# Fitting a nanobody to a strand and helix surface of FRMPD2

This site on human FERM and PDZ domain-containing protein 2 (FRMPD2) poses a mixed chemical problem. A strand lies beside helices and a loop, with acidic, basic and nonpolar side chains close together. A binder must make up for the water it displaces from polar groups, and it can hardly approach one charge without nearing another.

Target sequence: RDLCVVLLNGQHLEVKCDVESTVGAVFNAVTSFANLEELTYFGLAYMKSKEFFFLDSETRLCKIAPEGWREQPQKTSMNTFTLFLRIKFFVSHYGLLQHSLTRHQFYLQLRKDILEERLYCNEEILLQLGVLALQAEFGNYPKEQVESKPYFHVEDYIPASLIERMTALRVQVEVSEMHRLSSALWGEDAELKFLRVTQQLPEYGVLVHQVFSEKRRPEEEMALGICAKGVIVYEVKNNSRIAMLRFQWRETGKISTYQKKFTITSSVTGKKHTFVTDSAKTSKYLLDLCSAQHGFNAQMG

Starting nanobody: EVQLVESGGGLVQPGGSLTLSCAASGFTFDDYRLAWYRQAPGKKRELVAYITHTGSTVYMDSVKGRFTISRDNAKNSVYLQMNSLRAEDTAVYYCAKQVGFYVATGKHQYDYWGQGTLVTVSS

This is the structural model for those sequences.
């Protein structure tokens, strides 16, 4: 049987496996191919409704594969099985990562999350990050300048929503000017500065999942951001999210689930905050994700 | 609605054996940790053993080597095999399902839905 694993550099790997293979077997094959040694930060995820859901290593592939993948060895569009190699645990400082290849993977995911608007920041920071990515790939501004002739595609460095608001031409001019005025920085050094900027963002390392308010009719769309520091509650409107509450782990007494309900109990106030998920599996997933992030925080921070 | 129904308790002599069973319904059994707790008269309820969704097991020190927790996901059941029983094992035994975790300790929270099953170890 074949499945596709998408790597952070955009490479699509075809992995040969049998019907009894586990997620862990695929993970080991993929990370070995990618020469990754610091494996504890990474996991395999599937995508559902533009959200990534991480898989346990013991989970059998047949339990999560699309219908027909098990029974029909020939590929069709209906039975394509795709997983993603993603970072699940984000260190507080890139200096805690021992290998340059690991830091490069963090850079790749953070850059992709910025471009795909999973990680938000203000316009000034978006432009700065674009320039840093440009420096990582091309180094200094080209000395043999050809007036305003483009040497990069703006969509590779700046998110589409900012391009729409500023126009592609204006983005190109502004990024080029910032690149021209930037001090010499290239390759890994530019990537490290990209990491330094992104690790300061409020949503750095935050894994965001859709939930709904229990208390309103119709139920309001909300989101939970789960990270090493705790849980963030967002109100979602107009394709944007606004942080409404933050629960650091030390302010959290317990996290629990019942059917589709996910509940955070404050240790400060004793109040329970309950959210509704699309399924009992999703509420259980969020519980497990919180437990994992809490455990990571206790070990490394 | 979650249901956990314990059975298999009874009177047994010291050194004897019993197998406790717990039939579960109302949730996706395979996804959850399951545990056995016990409460002796006048004592606090205590964790005896748990088993993860992948089959890993943990036991309290006083039962280690004598008790075995297992699960059968096809039958939605969890079992506690108790060997070399002692008078101090006399208690009501409860099956419990993972429902959350306590952040301060990192320990998982378990809840009970059944009446328990009484184990009496005496001559």
């Amino acid at each position: 049987r074949d499945l596709c694993v998408v790597l952070l550099n955009g490479q699509h790997l075809e992995v040969k496996c049998d019907v009894e293979s586990t997620v862990g077997a695929v993970f080991n094959a993929v990370t070995s191919f990618a020469n990754l040694e610091e494996l504890t930060y990474f996991g395999l995820a599937y995508m559902k409704s533009k959200e990534f859901f991480f898989l346990d290593s013991e989970t059998r592939l047949c339990k999560i594969a699309p219908e027909g993948w098990r029974e029909q060895p020939q590929k069709t569009s209906m039975n394509t099985f795709t997983l993603f190699l993603r970072i699940k645990f984000f260190v507080s400082h890139y200096g805690l990562l021992q290998h340059s290849l690991t830091r490069h993977q963090f850079y790749l995911q953070l850059r992709k999350d910025i471009l795909e608007e999973r990680l938000y920041c203000n316009e000034e920071i978006l432009l700065q990050l674009g320039v840093l990515a440009l420096q990582a790939e091309f180094g200094n501004y080209p000395k043999e300048q050809v007036e305003s002739k483009p040497y990069f595609h703006v969509e590779d460095y700046i998110p589409a929503s900012l391009i729409e608001r500023m126009t592609a031409l204006r983005v190109q001019v502004e990024v080029s000017e910032m690149h021209r005025l930037s001090s010499a920085l290239w390759g890994e050094d530019a990537e490290l500065k990209f990491l330094r900027v992104t690790q300061q963002l409020p949503e750095y390392g935050v894994l965001v999942h859709q939930v709904f308010s229990e208390k309103r009719r119709p139920e309001e769309e909300m989101a939970l951001g789960i990270c090493a520091k705790g849980v963030i509650v967002y109100e979602v409107k107009n394709n944007s999210r606004i942080a409404m509450l933050r629960f650091q782990w030390r302010e959290t007494g317990k996290i629990s689930t019942y059917q589709k309900k996910f509940t955070i109990t404050s240790s400060v106030t004793g109040k329970k905050h309950t959210f509704v998920t699309d399924s009992a599996k999703t509420s259980k997933y969020l519980l497990d994700l919180c437990s994992a992030q809490h455990g990571f925080n206790a070990q490394m921070g | 609605e979650v249901q956990l129904v314990e059975s298999g308790g009874g009177l047994v002599q010291p050194g004897g054996s019993l197998t406790l069973s717990c039939a579960a319904s109302g949730f996706t059994f395979d996804d959850y940790r399951l545990a056995w707790y016990r409460q002796a008269p006048g004592k606090k309820r205590e964790l005896v053993a748990y088993i993860t969704h992948t089959g890993s097991t943990v036991y309290m020190d006083s039962v280690k080597g004598r008790f075995t927790i297992s699960r059968d996901n096809a039958k939605n059941s969890v079992y506690l095999q108790m060997n070399s029983l002692r008078a101090e094992d006399t208690a009501v035994y409860y099956c419990a399902k993972q429902v959350g975790f306590y952040v301060a300790t990192g320990k998982h929270q378990y809840d009970y839905w059944g009446q328990g099953t009484l184990v009496t170890v005496s001559s």

Every structure and binding effect described here is predicted by computation, not measured. Residues are numbered sequentially along each chain, without an antibody numbering scheme.

In the starting design, the binder's CDR3 pairs backbone to backbone with the target strand: Val99, Phe101 and Val103 hydrogen-bond to target Thr257, Ile255 and Gly253, respectively. In CDR1, Asp31 forms salt bridges with target Lys63 and Lys281, while CDR2 meets the target loop bearing Asp56 and Glu58. Each mutant changes the binder and is compared with the incumbent, the best design so far.

## The strand pairing and its flanks

What happens when Thr54Asn in CDR2 is combined with Val99Asp in CDR3?

Result: The mutant is expected to be a far weaker binder, and the starting design stays. Thr54 rests against target Glu58 and Val99 pairs with target Thr257, but the mutant cannot be placed reliably. Aspartate favors strand geometry less than valine does and may disturb the pairing, although neither change is tested alone.

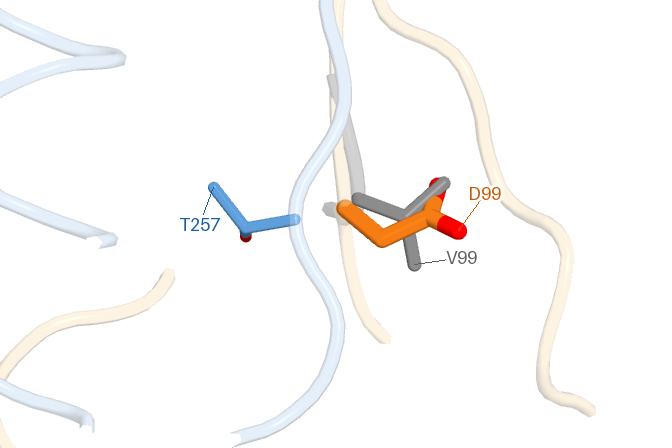
Val99Asp beside target Thr257, with the old side chain in gray, the new one in orange and the target in blue. Only one of the repeated predictions is pictured each time, with dashes for its possible hydrogen bonds; the text counts only contacts that most of the models share.

How does the design respond to Phe101Ser with Ala104Gln?

Result: These changes are predicted to destabilize the complex greatly and are dropped. Phe101 lies against target Ile255, Leu287, Cys290, Ser291 and His294, whereas Ala104 only grazes target Gly253. No dependable binding mode emerges afterward. Serine probably cannot fill the space the ring leaves, though the glutamine may contribute.

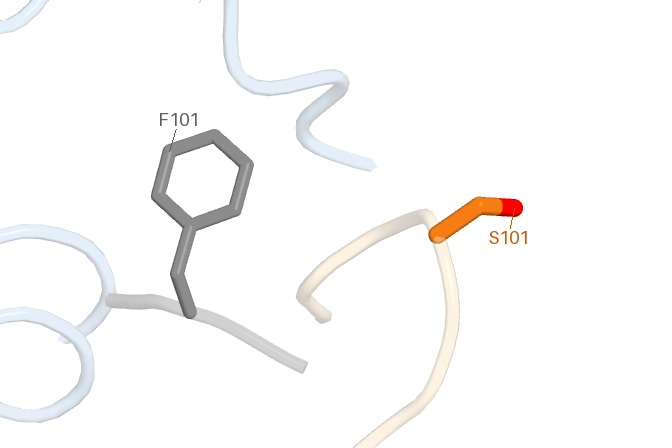
Phe101Ser, with the previous binder superimposed on the mutant's pose.

What follows from Thr54Gly together with Phe101Tyr?

Result: This mutant is expected to be a stronger binder and becomes the incumbent. Tyr101 keeps the backbone bond to target Ile255 and packs more narrowly, on Ser291 and His294. It also hydrogen-bonds to His294, which loses its bond to the binder's Val103 backbone.

Gly54 scarcely reaches target Glu58, but binder Thr52 now hydrogen-bonds to it, and binder His53 trades its bond to target Asp56 for packing against Asp56 and Thr59. The gain could come from the added hydroxyl, the resettled CDR2 or both.

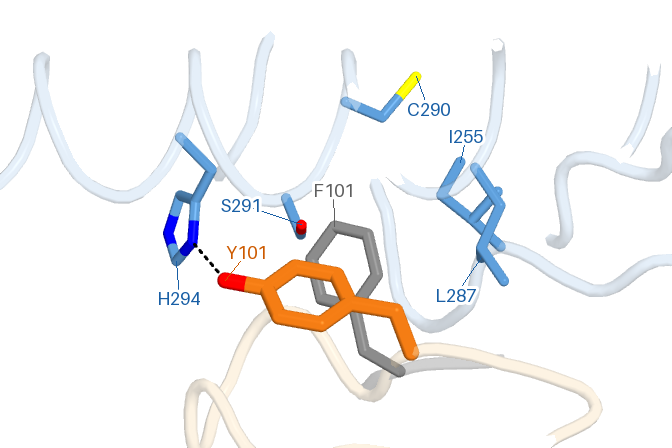
Phe101Tyr among target Ile255, Leu287, Cys290, Ser291 and His294.

What does Tyr102Glu do at the next position?

Result: Predicted binding is essentially unchanged, so Tyr102 stays. Its packing against target Lys254 gives way to a glancing contact with Gly253. Elsewhere, binder Gln98 shifts from target Leu287 to Lys284, Asp31 loses its salt bridge to target Lys63, and His53 stops packing against target Asp56. The ring at 102 appears dispensable.

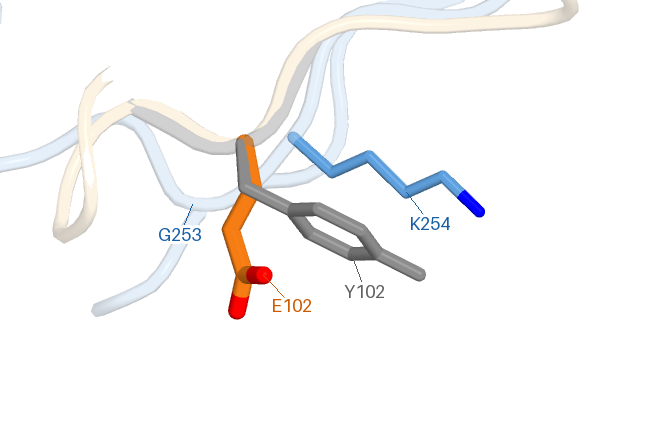
Tyr102Glu with target Gly253 and Lys254.

How does a mutant carrying Asp31Arg and Tyr101Phe compare?

Result: It is expected to be a much weaker binder and is set aside. In the incumbent, Asp31 pairs with target Lys63 and makes a backbone hydrogen bond with Lys284, while Tyr101 bonds to target His294. The mutant has no trustworthy pose. Since the starting design accommodates Phe101, the likelier cause is a positive arginine among the target's lysines, though that change is not isolated.

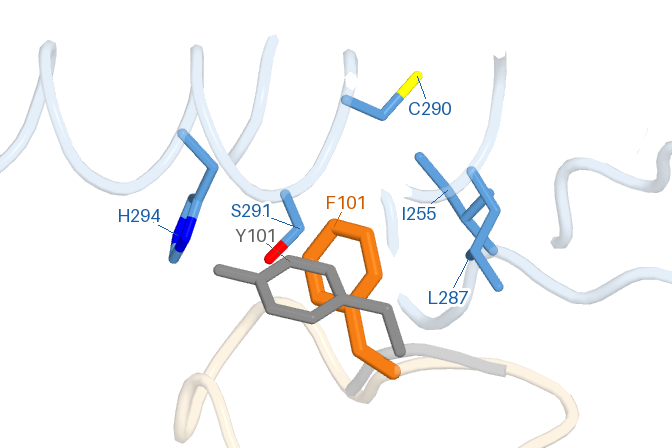
Tyr101Phe with target Ile255, Leu287, Cys290, Ser291 and His294.

What is the effect of adding a side chain through Gly100Leu?

Result: The change is predicted to destabilize the complex severely, and glycine is retained. Gly100 lightly touches target Ile255, Ser256 and Leu287, where strand meets helix, and with leucine the binder's placement becomes uncertain. There may be no room for the side chain, or the loop may need a backbone shape that glycine adopts easily.

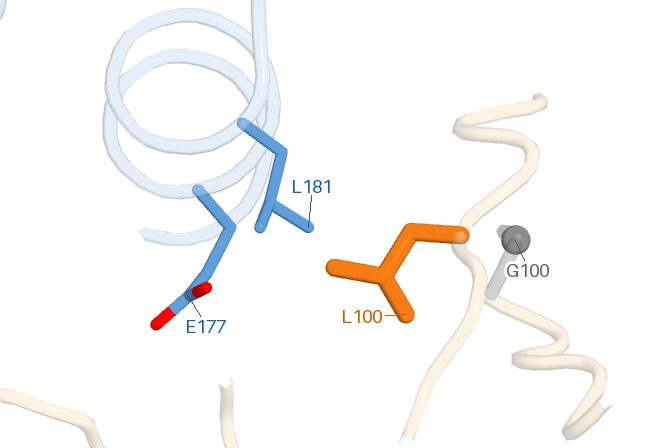
Gly100Leu with target Glu177 and Leu181, the previous binder overlaid on the mutant's pose.

Where does Tyr102Thr rank?

Result: It comes out about level in predicted binding and is not adopted. Threonine only brushes target Gly253 and Lys254, giving up the ring's packing on the lysine. Binder His53, Gly54 and Gln98 gain hydrogen bonds to target Asp56, Glu58 and Lys284, respectively, while Gln98 loses its packing on target Leu287. New hydrogen bonds need not bring a net gain.

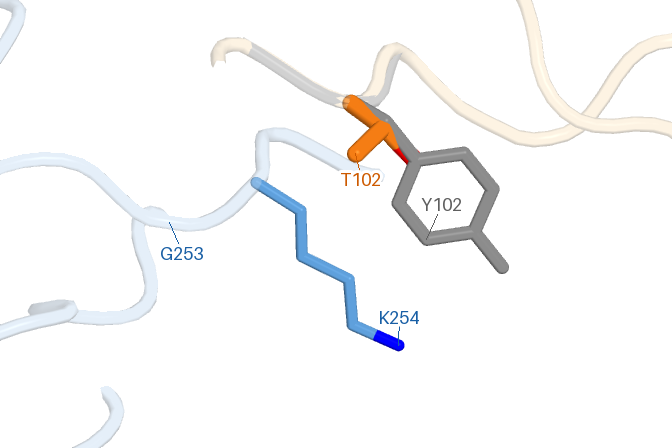
Tyr102Thr beside target Gly253 and Lys254.

And how does Tyr102Asp fare?

Result: Aspartate is predicted to stabilize the complex slightly, and it enters the incumbent. It too replaces the ring's packing with faint contacts to target Gly253 and Lys254, while binder Val103 gains packing against target Ile255. Attraction to the lysine is conceivable, but no salt bridge appears and glutamate brings no gain, so charge alone is an insufficient explanation.

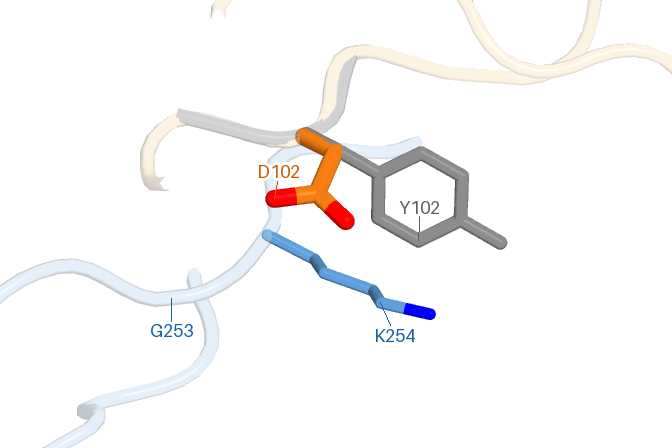
Tyr102Asp alongside target Gly253 and Lys254.

## The acidic loop and the strand's lysine

What does Thr52Asn do in CDR2?

Result: A far weaker binder is expected, so Thr52 remains. Both side chains hydrogen-bond to target Glu58, and that contact does not explain the drop. Elsewhere, binder Asp31 loses its salt bridge to target Lys63, and His53 its packing on target Glu58. Binder Arg33 pairs with target Asp288 but comes near the like-charged Lys284, and Tyr101 gains packing on target Leu287. This wider rearrangement may cost more than it returns.

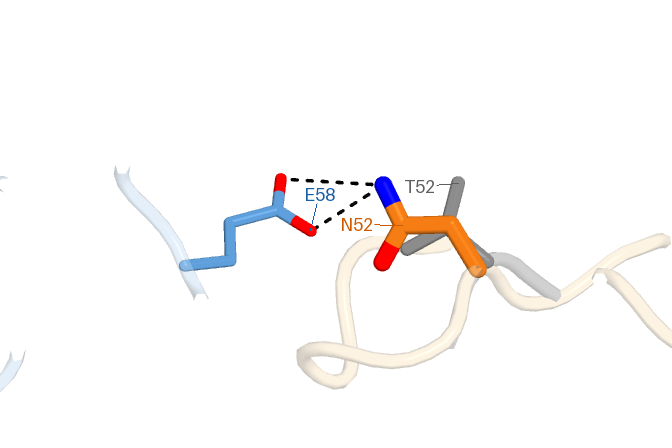
Thr52Asn next to target Glu58.

How does Gln109Phe in CDR3 affect the complex?

Result: It is predicted to stabilize the complex and is carried forward. Glutamine hardly reaches target Lys254, whereas phenylalanine packs against it, with no other contacts altered. Lysine carries its charge at the end of a hydrocarbon chain, which plausibly gives the ring a nonpolar surface to cover.

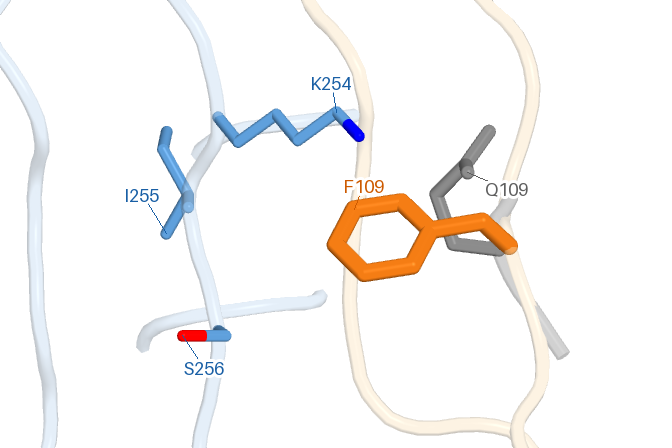
Gln109Phe with target Lys254, Ile255 and Ser256.

## The helix face and the adjoining strand

What comes of pairing Ser56His with Gln98Asp?

Result: The complex is predicted to be about as stable as before, and neither change is kept. Gln98 skims target Lys284, Leu287 and Asp288, while Asp98 forms a salt bridge with Lys284 but sits near the negative Asp288. His56 loses serine's hydrogen bond to target Glu58, and binder Thr52 lets go of it too. Binder Asp30 takes over target Lys63 from Asp31, which also loses its backbone bond with target Lys284. Gains and losses may cancel.

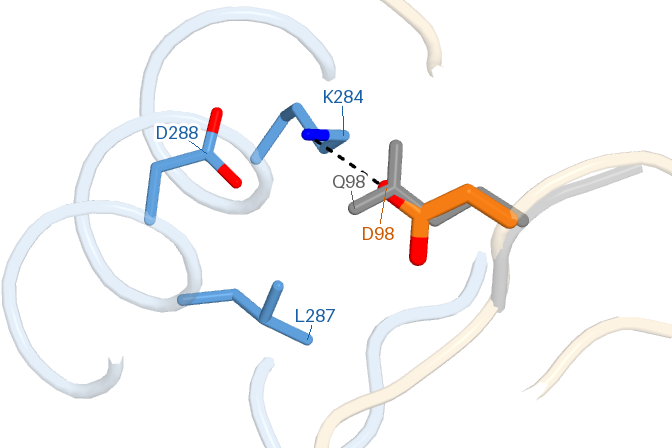
Gln98Asp with target Lys284, Leu287 and Asp288.

What if the changes are Gln98Met and Val99Tyr?

Result: The mutant is expected to be a much weaker binder, leaving the incumbent in place. Gln98's light helix contacts and Val99's backbone bond to target Thr257 give way to an arrangement too uncertain to interpret. Both mutants that replace Val99 fare badly, which suggests that valine suits the strand pairing, but each carries a second change.

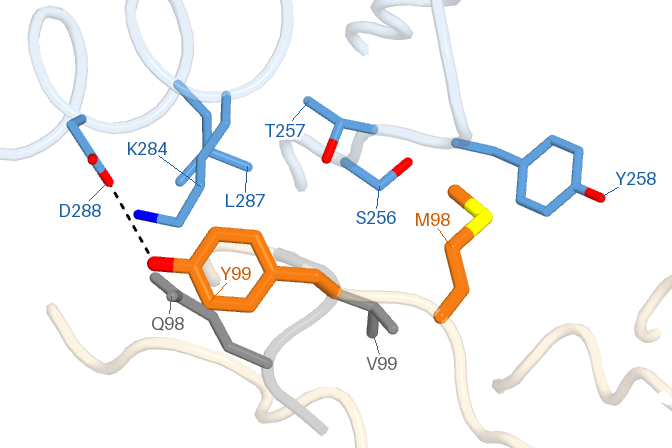
Gln98Met and Val99Tyr with target Ser256, Thr257, Tyr258, Lys284, Leu287 and Asp288.

How do Gln98Glu and His108Tyr perform together?

Result: The pair is predicted to stabilize the complex, and both join the incumbent. Where glutamine makes only light contact, Glu98 packs against target Lys284 and forms a salt bridge with it, despite the nearby Asp288. His108 just reaches target Ser291, but Tyr108 covers Leu287 and Ser291 and hydrogen-bonds to Asp288. Binder Tyr101 also gains packing on target Leu287, while Asp31 loses its backbone bond with target Lys284. Fuller coverage of the helix probably helps, though the credit cannot be divided between the changes.

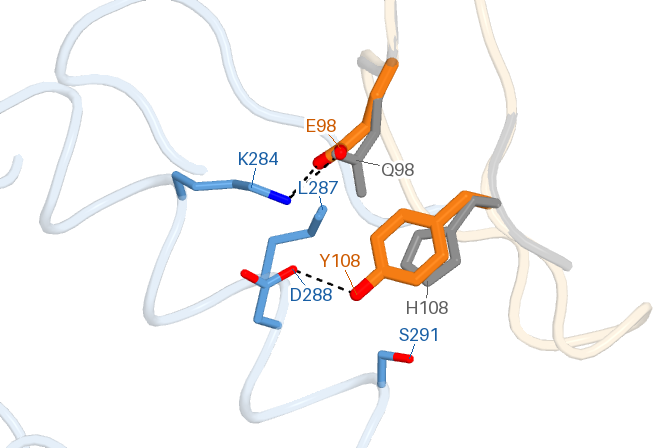
Gln98Glu and His108Tyr with target Lys284, Leu287, Asp288 and Ser291.

In this setting, what does Asp102Thr do?

Result: No appreciable shift in binding is predicted, and Asp102 stays. In this incumbent the aspartate packs against target Lys254, whereas threonine only grazes Gly253 and Lys254. Binder Tyr101 loses packing on target Leu287, as does Val103 on target Gly253 and Ile255. The contacts do not explain why these losses cost so little.

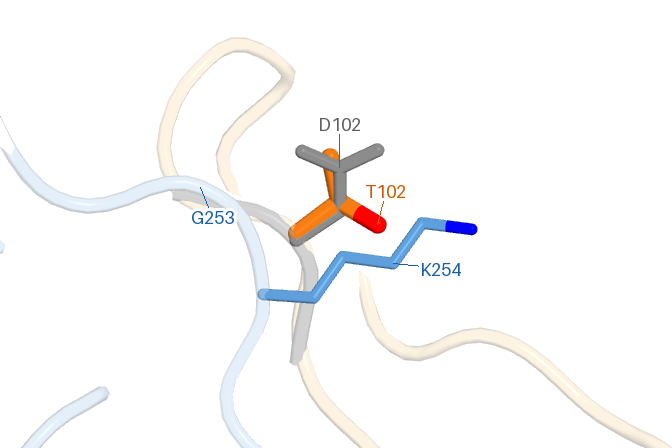
Asp102Thr beside target Gly253 and Lys254.

## The interface as a whole

The best design of the series carries Thr54Gly, Gln98Glu, Phe101Tyr, Tyr102Asp, His108Tyr and Gln109Phe. It is expected to be a far stronger binder than the start, and its interface is modelled with confidence.

Its sequence: EVQLVESGGGLVQPGGSLTLSCAASGFTFDDYRLAWYRQAPGKKRELVAYITHGGSTVYMDSVKGRFTISRDNAKNSVYLQMNSLRAEDTAVYYCAKEVGYDVATGKYFYDYWGQGTLVTVSS

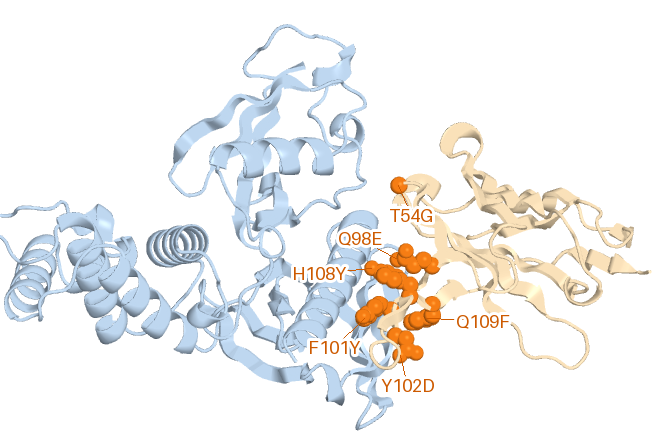
The final complex, with the target in pale blue, the binder in pale orange and the side chains that differ from the start as orange spheres.

The predictions favor a CDR3 that pairs with the target strand through binder positions 99, 101 and 103. That segment does best with valine at 99, glycine at 100 and an aromatic ring at 101, while Val103, never varied, nestles against target Trp249 and His294. Position 102 is tolerant, with a slight preference for aspartate over tyrosine.

Around this core, they favor phenylalanine at binder position 109 against target Lys254, and Glu98 together with Tyr108 on the helix. The preferred designs also keep an acidic Asp31 facing the target's lysines and Thr52 bonded to target Glu58.

The predictions argue against leucine at binder position 100 and asparagine at 52. Less directly, because the evidence comes from paired changes, they also argue against replacing Val99, removing the ring at 101 or placing a positive charge at 31.